Client: The target is a MaoC-like domain-containing protein from the Patescibacteria group.

Target sequence: MKFEDINVGYETEPVLCSFSEEDIKAFAKLSGDQSPLHLDDGFARTKGYKGRLAHGLLVASKFSYLVGMVIPGKDSLYLSQNLNFHRPILAGEKFKVKGTVVSKSESTKIVEIKMEIFDSEGRVAVEGRALVKII

Starting minibinder: MDPLERLTIEQLDEYFEAEESLAIWELRRLAAMGEDGRAEYERIVAAFQRFLARYRRVRAKLKARQ

This is the structural model for those sequences.
């Protein structure tokens, strides 16, 4: 997407996503985060959850999909991301990922994108802001 | 006609505020990179100076219409 074509207020089409238990195991190996909260349903239930949780950073990795594939796409450099985790996402749970352009700078070619993940009940599970430079 | 002339003064000032905020953020990042960021830092300073001049011209024109 060209910088000139990105307008403040533009919203991406929500993308339906989920992570299987196998995806979560792979991320646990890759990241080194082998916490039983993510790998053991029984342990997760002792902590009051319905089953094992996807890692928060694994769920947030879908923001990288938005930047690299949707807005702005391949001609971008991901410079900054803040994150707030409000609710967990369970293994197998369907969730949606959305981005909204909140500001842009002509002098820098930076776009500020609000990014949100909604759980299966439509509640905000993860949110944050990205700064992305179009190169 | 400059597209910014379609804005109210308040909208124009909000547009400028966003531009300035992102420019400052990026210039700080590039300064932290030392020599590796220098060329891009200088390019952005020049681009921001051109934007500032444009903003001032449009704002004066809108003010004269009030």
């Amino acid at each position: 997407m060209k910088f000139e074509d990105i307008n403040v207020g533009y919203e991406t089409e929500p993308v339906l996503c989920s992570f299987s238990e196998e995806d979560i195991k792979a991320f646990a190996k890759l990241s080194g985060d082998q916490s039983p909260l993510h790998l053991d349903d029984g342990f997760a239930r002792t902590k009051g959850y319905k089953g094992r949780l996807a890692h928060g950073l694994l769920v947030a990795s879908k923001f990288s999909y938005l930047v690299g594939m949707v807005i702005p796409g391949k001609d971008s450099l991901y410079l900054s991301q803040n994150l707030n985790f409000h609710r967990p996402i369970l293994a197998g749970e369907k969730f949606k990922v959305k981005g909204t352009v909140v500001s842009k700078s002509e002098s820098t070619k930076i776009v500020e994108i609000k990014m949100e993940i909604f759980d299966s009940e439509g509640r905000v599970a993860v949110e944050g802001r990205a700064l992305v430079k179009i190169i | 006609m400059d597209p910014l002339e379609r804005l109210t003064i308040e909208q124009l000032d909000e547009y400028f505020e966003a531009e300035e905020s992102l420019a400052i953020w990026e210039l700080r990042r590039l300064a932290a990179m030392g020599e590796d960021g220098r060329a891009e830092y200088e390019r952005i300073v020049a681009a921001f100076q051109r934007f500032l001049a444009r903003y001032r011209r449009v704002r004066a024109k809108l003010k004269a219409r009030q």

Consultant: All the structures and outcomes we discuss are a structural model's predictions, plausible but untested by experiment.

Client: What does Y15W/E19R do to the starting binder?

Consultant: It makes it far inferior by the score. In the parent, binder Tyr15 hydrogen-bonds to target Glu106, while binder Glu19 hydrogen-bonds to a target loop, through Ser105, Ser107 and the backbone of Glu106 and Ser107. The variant has no reliable placement. Arginine probably cannot replace a carboxylate that accepts hydrogen bonds, though the tryptophan may share the blame.

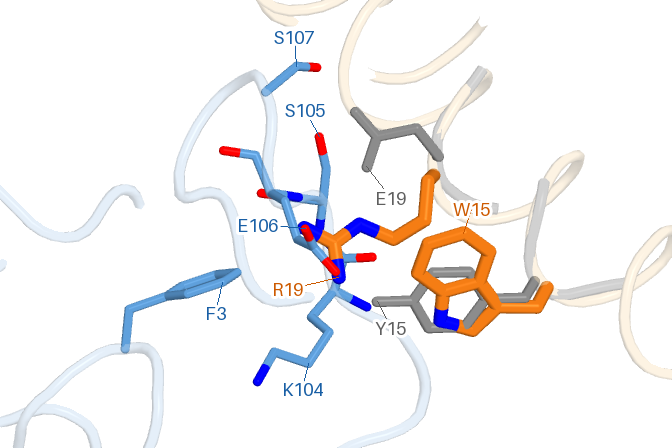
Y15W/E19R is overlaid on the parent's pose near target Ser105, Glu106 and Ser107, with old side chains gray, new ones orange and target residues blue. Throughout, dashed lines are the polar contacts of just the one model drawn; the text goes by what most predictions agree on, which may be fewer bonds.

Client: How about E26Q?

Consultant: By the score, it is far inferior. Binder Glu26 rests against target Thr108 and Ile110 and forms a salt bridge with target Lys133. Glutamine keeps the shape but drops the charge, apparently with nothing to compensate, and the binder's position becomes uncertain.

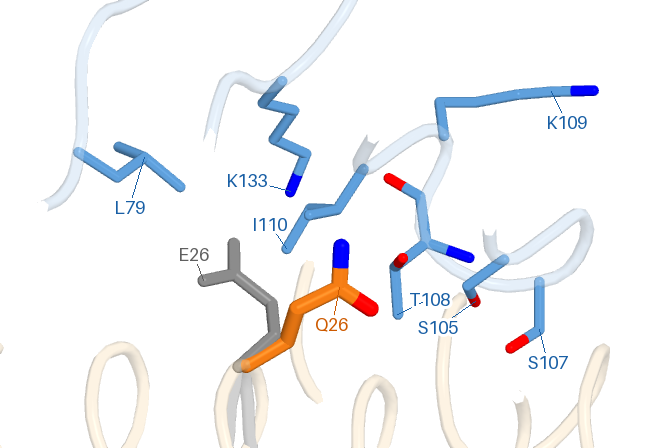
E26Q is overlaid on the parent's pose near target Thr108, Ile110 and Lys133.

Client: And E26V?

Consultant: This is also far inferior, with no dependable docking. Valine cannot form the salt bridge, and it may be too short to make up for that against target Thr108 and Ile110.

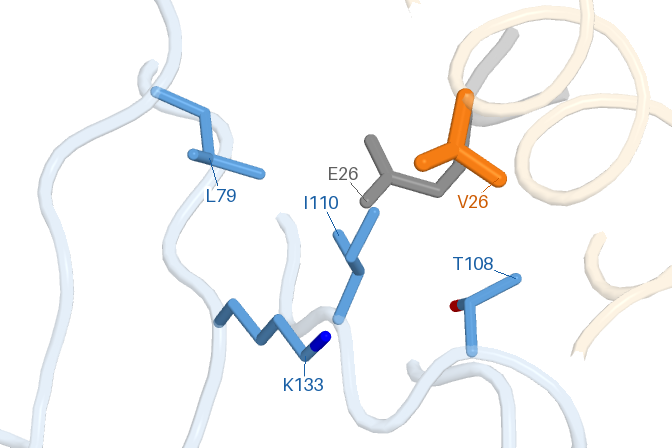
E26V is shown with target Leu79, Thr108, Ile110 and Lys133.

Client: What happens with L22Y/I44E?

Consultant: The pair scores as far inferior. Leu22, on the binder's first helix, nestles against target Lys104, Ser105, Ile110 and Leu131, while Ile44, on its second, touches target Thr108. No clear complex emerges afterward. Either the larger ring or the new charge could upset this packing.

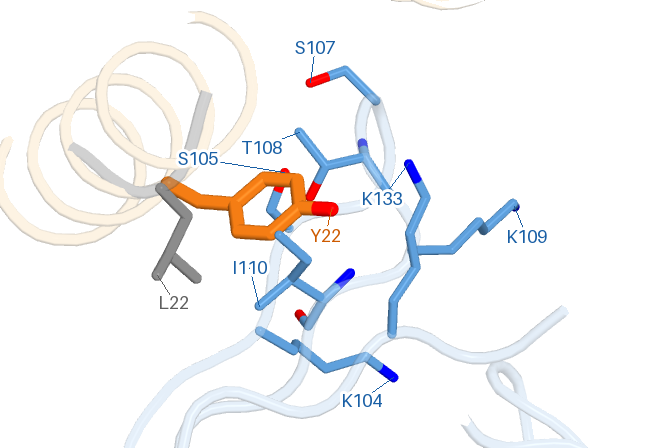
L22Y is overlaid on the parent's pose near target Lys104, Ser105 and Ile110.

Client: What about L22T?

Consultant: Threonine is far inferior by the score, and the binder finds no settled position. Being shorter and more polar than leucine, it probably covers the target's hydrophobic Ile110 and Leu131 poorly.

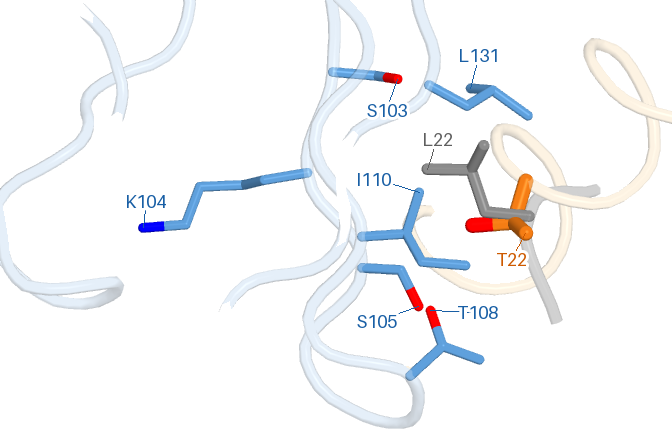
L22T is shown with target Lys104, Ser105, Ile110 and Leu131.

Client: How does E19T/E26Q fare?

Consultant: It comes out far inferior, with no trustworthy placement. The binder gives up both the carboxylate that holds the target loop and the one that pairs with target Lys133. Since E26Q was very damaging alone, this says little about threonine itself.

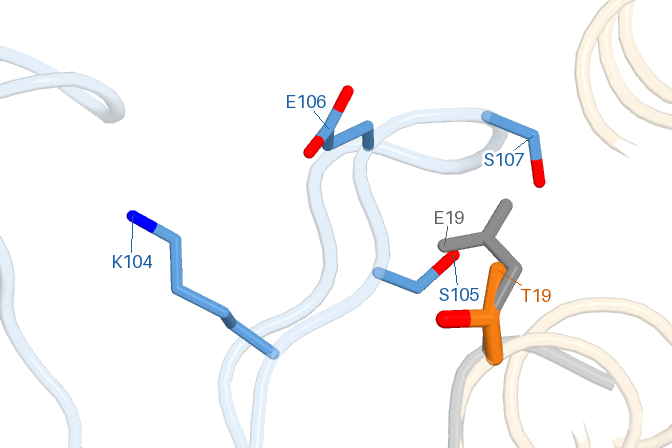
E19T is overlaid on the parent's pose near target Ser105, Glu106 and Ser107.

Client: And L22Q?

Consultant: The score rates it far inferior, so the starting design remains the parent. Glutamine puts a polar amide where leucine met target Ile110 and Leu131. The cost of burying that amide may explain why no convincing complex is predicted.

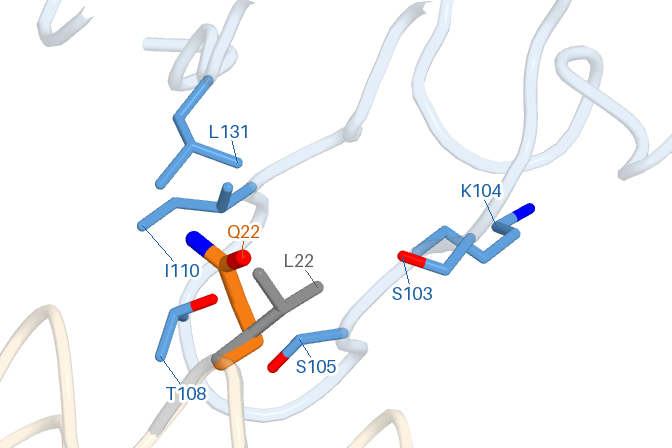
L22Q is overlaid on the parent's pose near target Ser105, Ile110 and Leu131.

Client: What does A23V do?

Consultant: That design is superior by the score and becomes the parent. Ala23, on the binder's first helix, only grazes target Ser105, Ser107 and Thr108, whereas valine sits against Thr108. Its two extra carbons plausibly fill a small gap beside the loop.

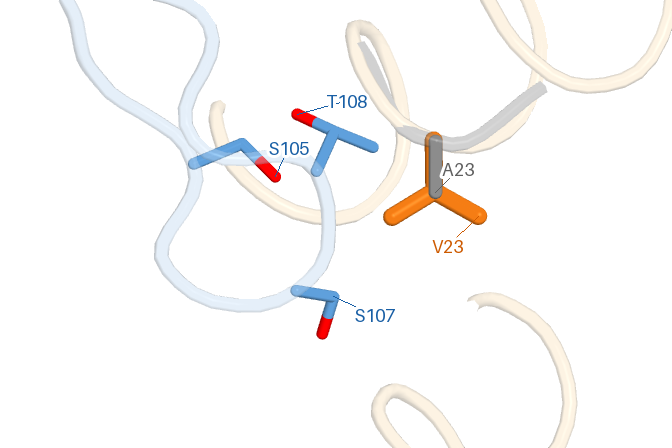
A23V is shown with target Ser105, Ser107 and Thr108.

Client: With Val23 in place, what about L22Y?

Consultant: It is inferior to the new parent. Tyrosine hydrogen-bonds to target Ser103 and Glu112 and still touches Ser103, Ser105 and Ile110, but it loses leucine's contacts with target Lys104 and Leu131. Elsewhere, binder Glu40 gains packing against target Lys133. The new bonds seem not to repay the loss of leucine's fit.

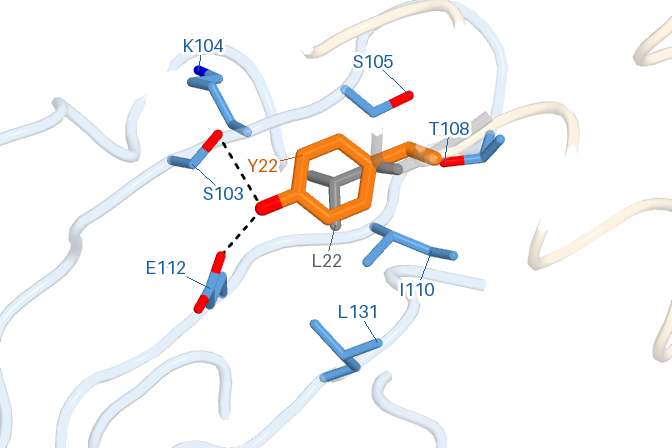
L22Y is shown with target Ser103, Ile110, Glu112 and Leu131.

Client: How does R54Q compare?

Consultant: By the score, it is inferior. Arg54, on the binder's second helix, forms a salt bridge with target Glu106, while glutamine makes no lasting contact. Binder Tyr15 also loses its hydrogen bond to Glu106, and binder Phe51 its packing there, which suggests that the arginine holds this glutamate in place for both.

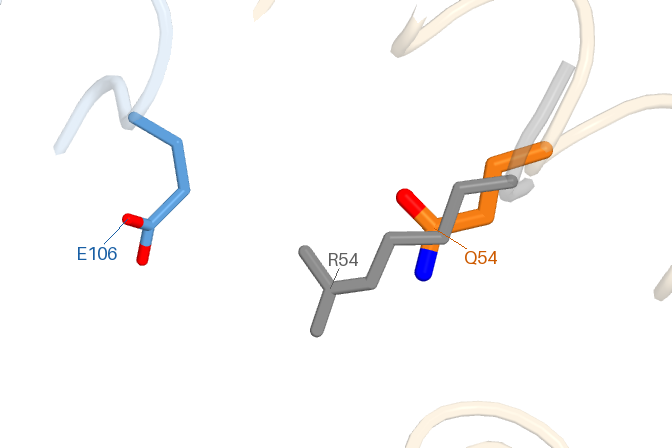
R54Q is shown with target Glu106.

Client: What comes of E26L/A47H?

Consultant: A far inferior design, which cannot be placed with confidence. Leucine removes the salt bridge to target Lys133, and histidine may crowd target Ser107, which the binder's small Ala47 lies against. The two effects cannot be separated.

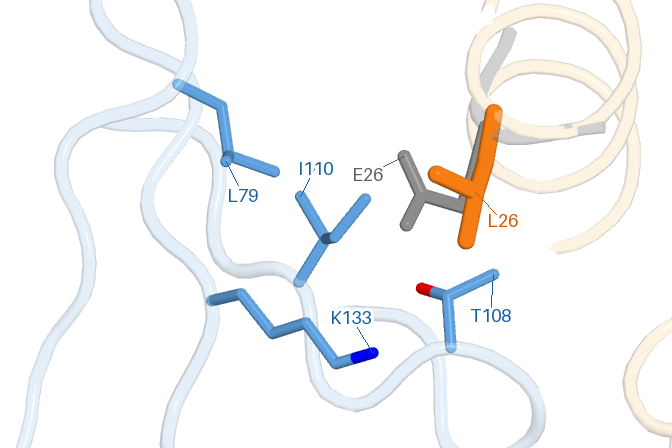
E26L is shown with target Leu79, Thr108, Ile110 and Lys133.

Client: And L22Q on this parent?

Consultant: It is again far inferior by the score. Leucine here touches target Ser103, Lys104, Ser105, Ile110 and Leu131, while glutamine leaves the docking unresolved. Binder Val23 apparently cannot offset a polar side chain at this spot.

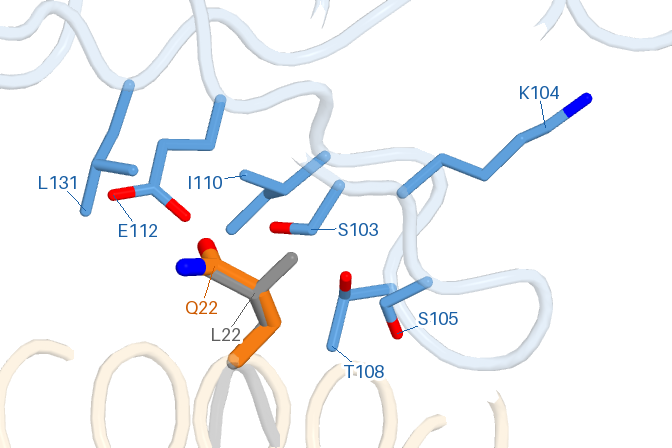
L22Q is overlaid on the parent's pose near target Ser103, Ile110 and Leu131.

Client: What about E19Q?

Consultant: Far inferior is the score's verdict, and no reliable arrangement remains. Glutamine is nearly the size of glutamate, so this points to the charged group. A carboxylate can accept hydrogen bonds on both oxygens, which probably suits the serine hydroxyls and backbone amides of the target loop better than a neutral amide does.

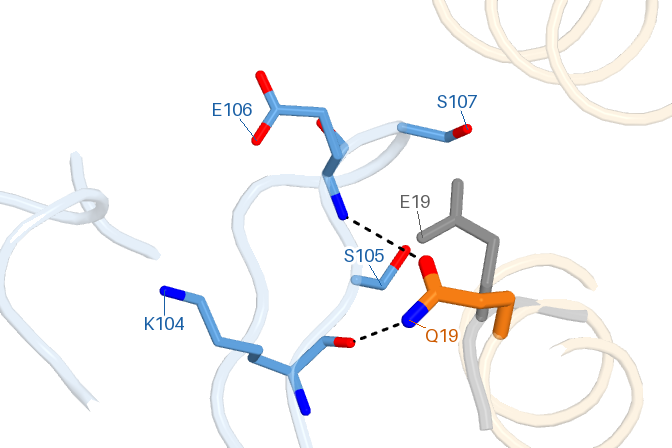
E19Q is shown with target Ser105, Glu106 and Ser107.

Client: How does L22I/E26Y fare?

Consultant: It is superior by the score, and both changes join Val23 in the parent. Binder Ile22 keeps leucine's contacts except target Leu131. Binder Tyr26 gives up the salt bridge, but keeps target Thr108 and Ile110 and also reaches Leu79. Binder Arg29 no longer sits near the like charge of target Lys133, although binder Val23 loses target Thr108 and binder Trp25 loses target Ile110.

So the salt bridge is dispensable. A broad ring may compensate by covering more hydrophobic surface, but neither change can be credited alone.

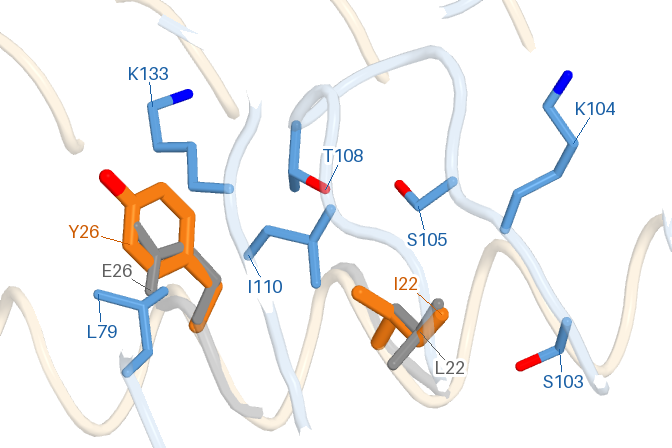
L22I/E26Y is shown with target Leu79, Ser105, Thr108 and Ile110.

Client: And E20V?

Consultant: The score is about level, and the change is not kept. Neither glutamate nor valine at this first-helix position makes a lasting contact with the target, which probably explains the indifference.

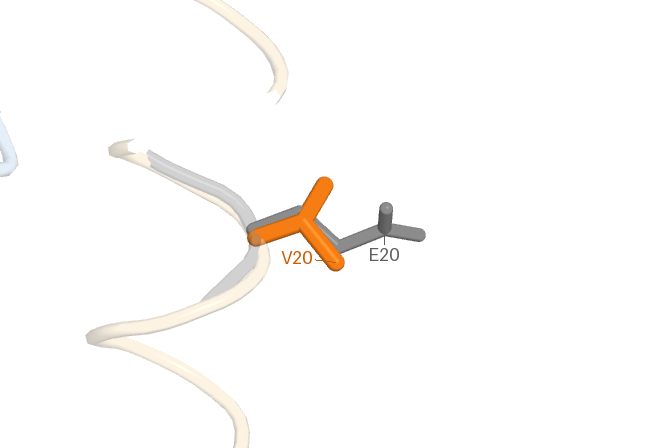
E20V is shown with no target residue near enough to draw.

Client: What does E19I/I22E do?

Consultant: It leaves the design far inferior, without a credible docking. Isoleucine's side chain cannot hydrogen-bond to the target loop, and glutamate brings a charge to where binder Ile22 met target Ile110. Either mismatch might be enough.

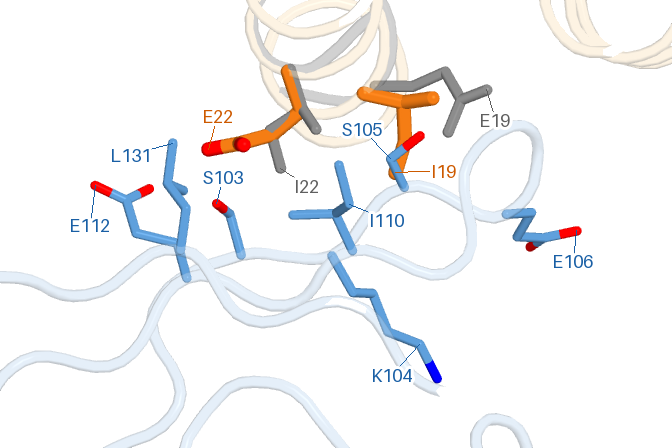
E19I/I22E is overlaid on the parent's pose near target Ser105, Glu106 and Ile110.

Client: How about A47G/F51K?

Consultant: By the score, this pair is far inferior. Binder Gly47 hardly reaches target Ser107, where alanine packed. Binder Lys51 lies against target Glu106 as phenylalanine did and adds a salt bridge, but binder Tyr15 loses its packing on that glutamate. Thinner packing, or glycine's tendency to loosen a helix, may outweigh the new charge pair.

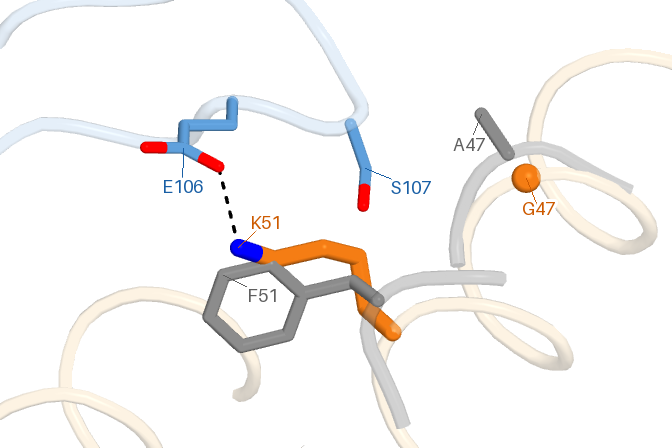
A47G/F51K is shown with target Glu106 and Ser107.

Client: What about E19L?

Consultant: Leucine proves far inferior, and the binder's placement is uncertain. Its hydrocarbon side chain would presumably leave the target loop without the hydrogen-bond partner that glutamate supplied.

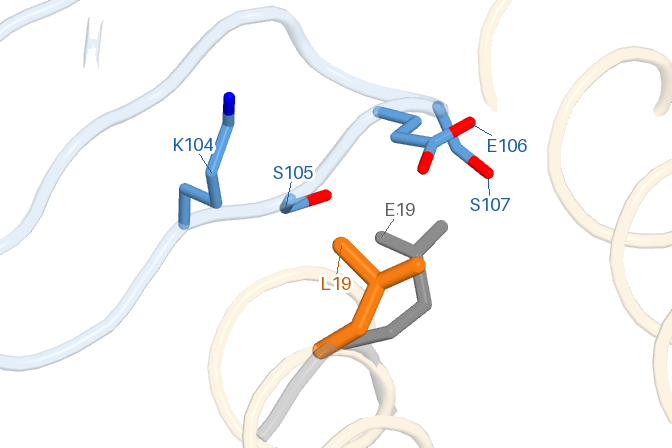
E19L is overlaid on the parent's pose near target Ser105, Glu106 and Ser107.

Client: And E19D?

Consultant: Aspartate is superior by the score and is kept. It preserves the hydrogen bonds to target Ser105 and Ser107 and to the backbone of Glu106 and Ser107, and adds packing against Ser107. Binder Tyr15 now touches target Lys104 and binder Val23 regains target Thr108, while binder Ile22 loses target Ser103. The same charge on a shorter side chain may let the helix settle more snugly against the loop.

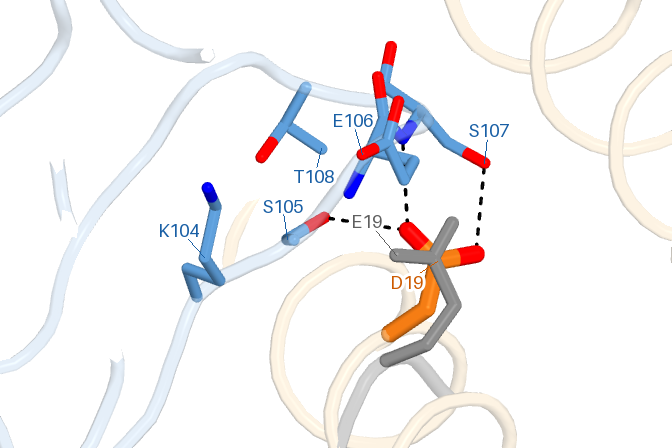
E19D is shown with target Lys104, Ser105, Glu106, Ser107 and Thr108.

Client: Which design is best overall?

Consultant: The one carrying E19D/L22I/A23V/E26Y. It is far superior to the start by the score, and its interface is predicted with confidence.

Final sequence: MDPLERLTIEQLDEYFEADESIVIWYLRRLAAMGEDGRAEYERIVAAFQRFLARYRRVRAKLKARQ

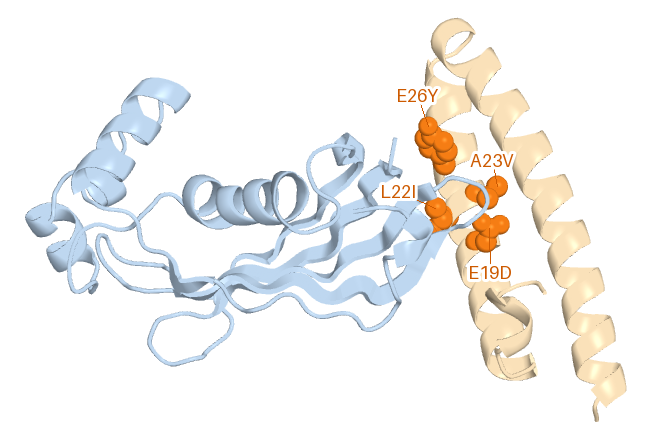
The whole final complex is shown with the target pale blue, the binder pale orange and the side chains that differ from the start as orange spheres.

Client: What does this target want from a binder?

Consultant: Above all, the predictions favor a carboxylate at binder position 19, facing target Ser105 to Ser107, with aspartate ahead of glutamate. They favor hydrophobic packing further along that helix: leucine or isoleucine at 22 against target Ile110, and valine at 23 against target Thr108. Tyrosine at 26, seen only alongside Ile22, spans target Leu79, Thr108 and Ile110. Binder Trp25 and Arg29 also cover target Leu79, though neither is varied.

Around target Glu106, they favor keeping binder Arg54. The binder's aromatic Tyr15 and Phe51, small Ala47 and hydrophobic Ile44 also look worth keeping, although that evidence comes from paired changes.

They argue against a neutral side chain at 19, a polar one at 22, and glutamine or valine at 26. They also caution against trading a good fit for an extra hydrogen bond or salt bridge, since a design can gain either and still be inferior by the score.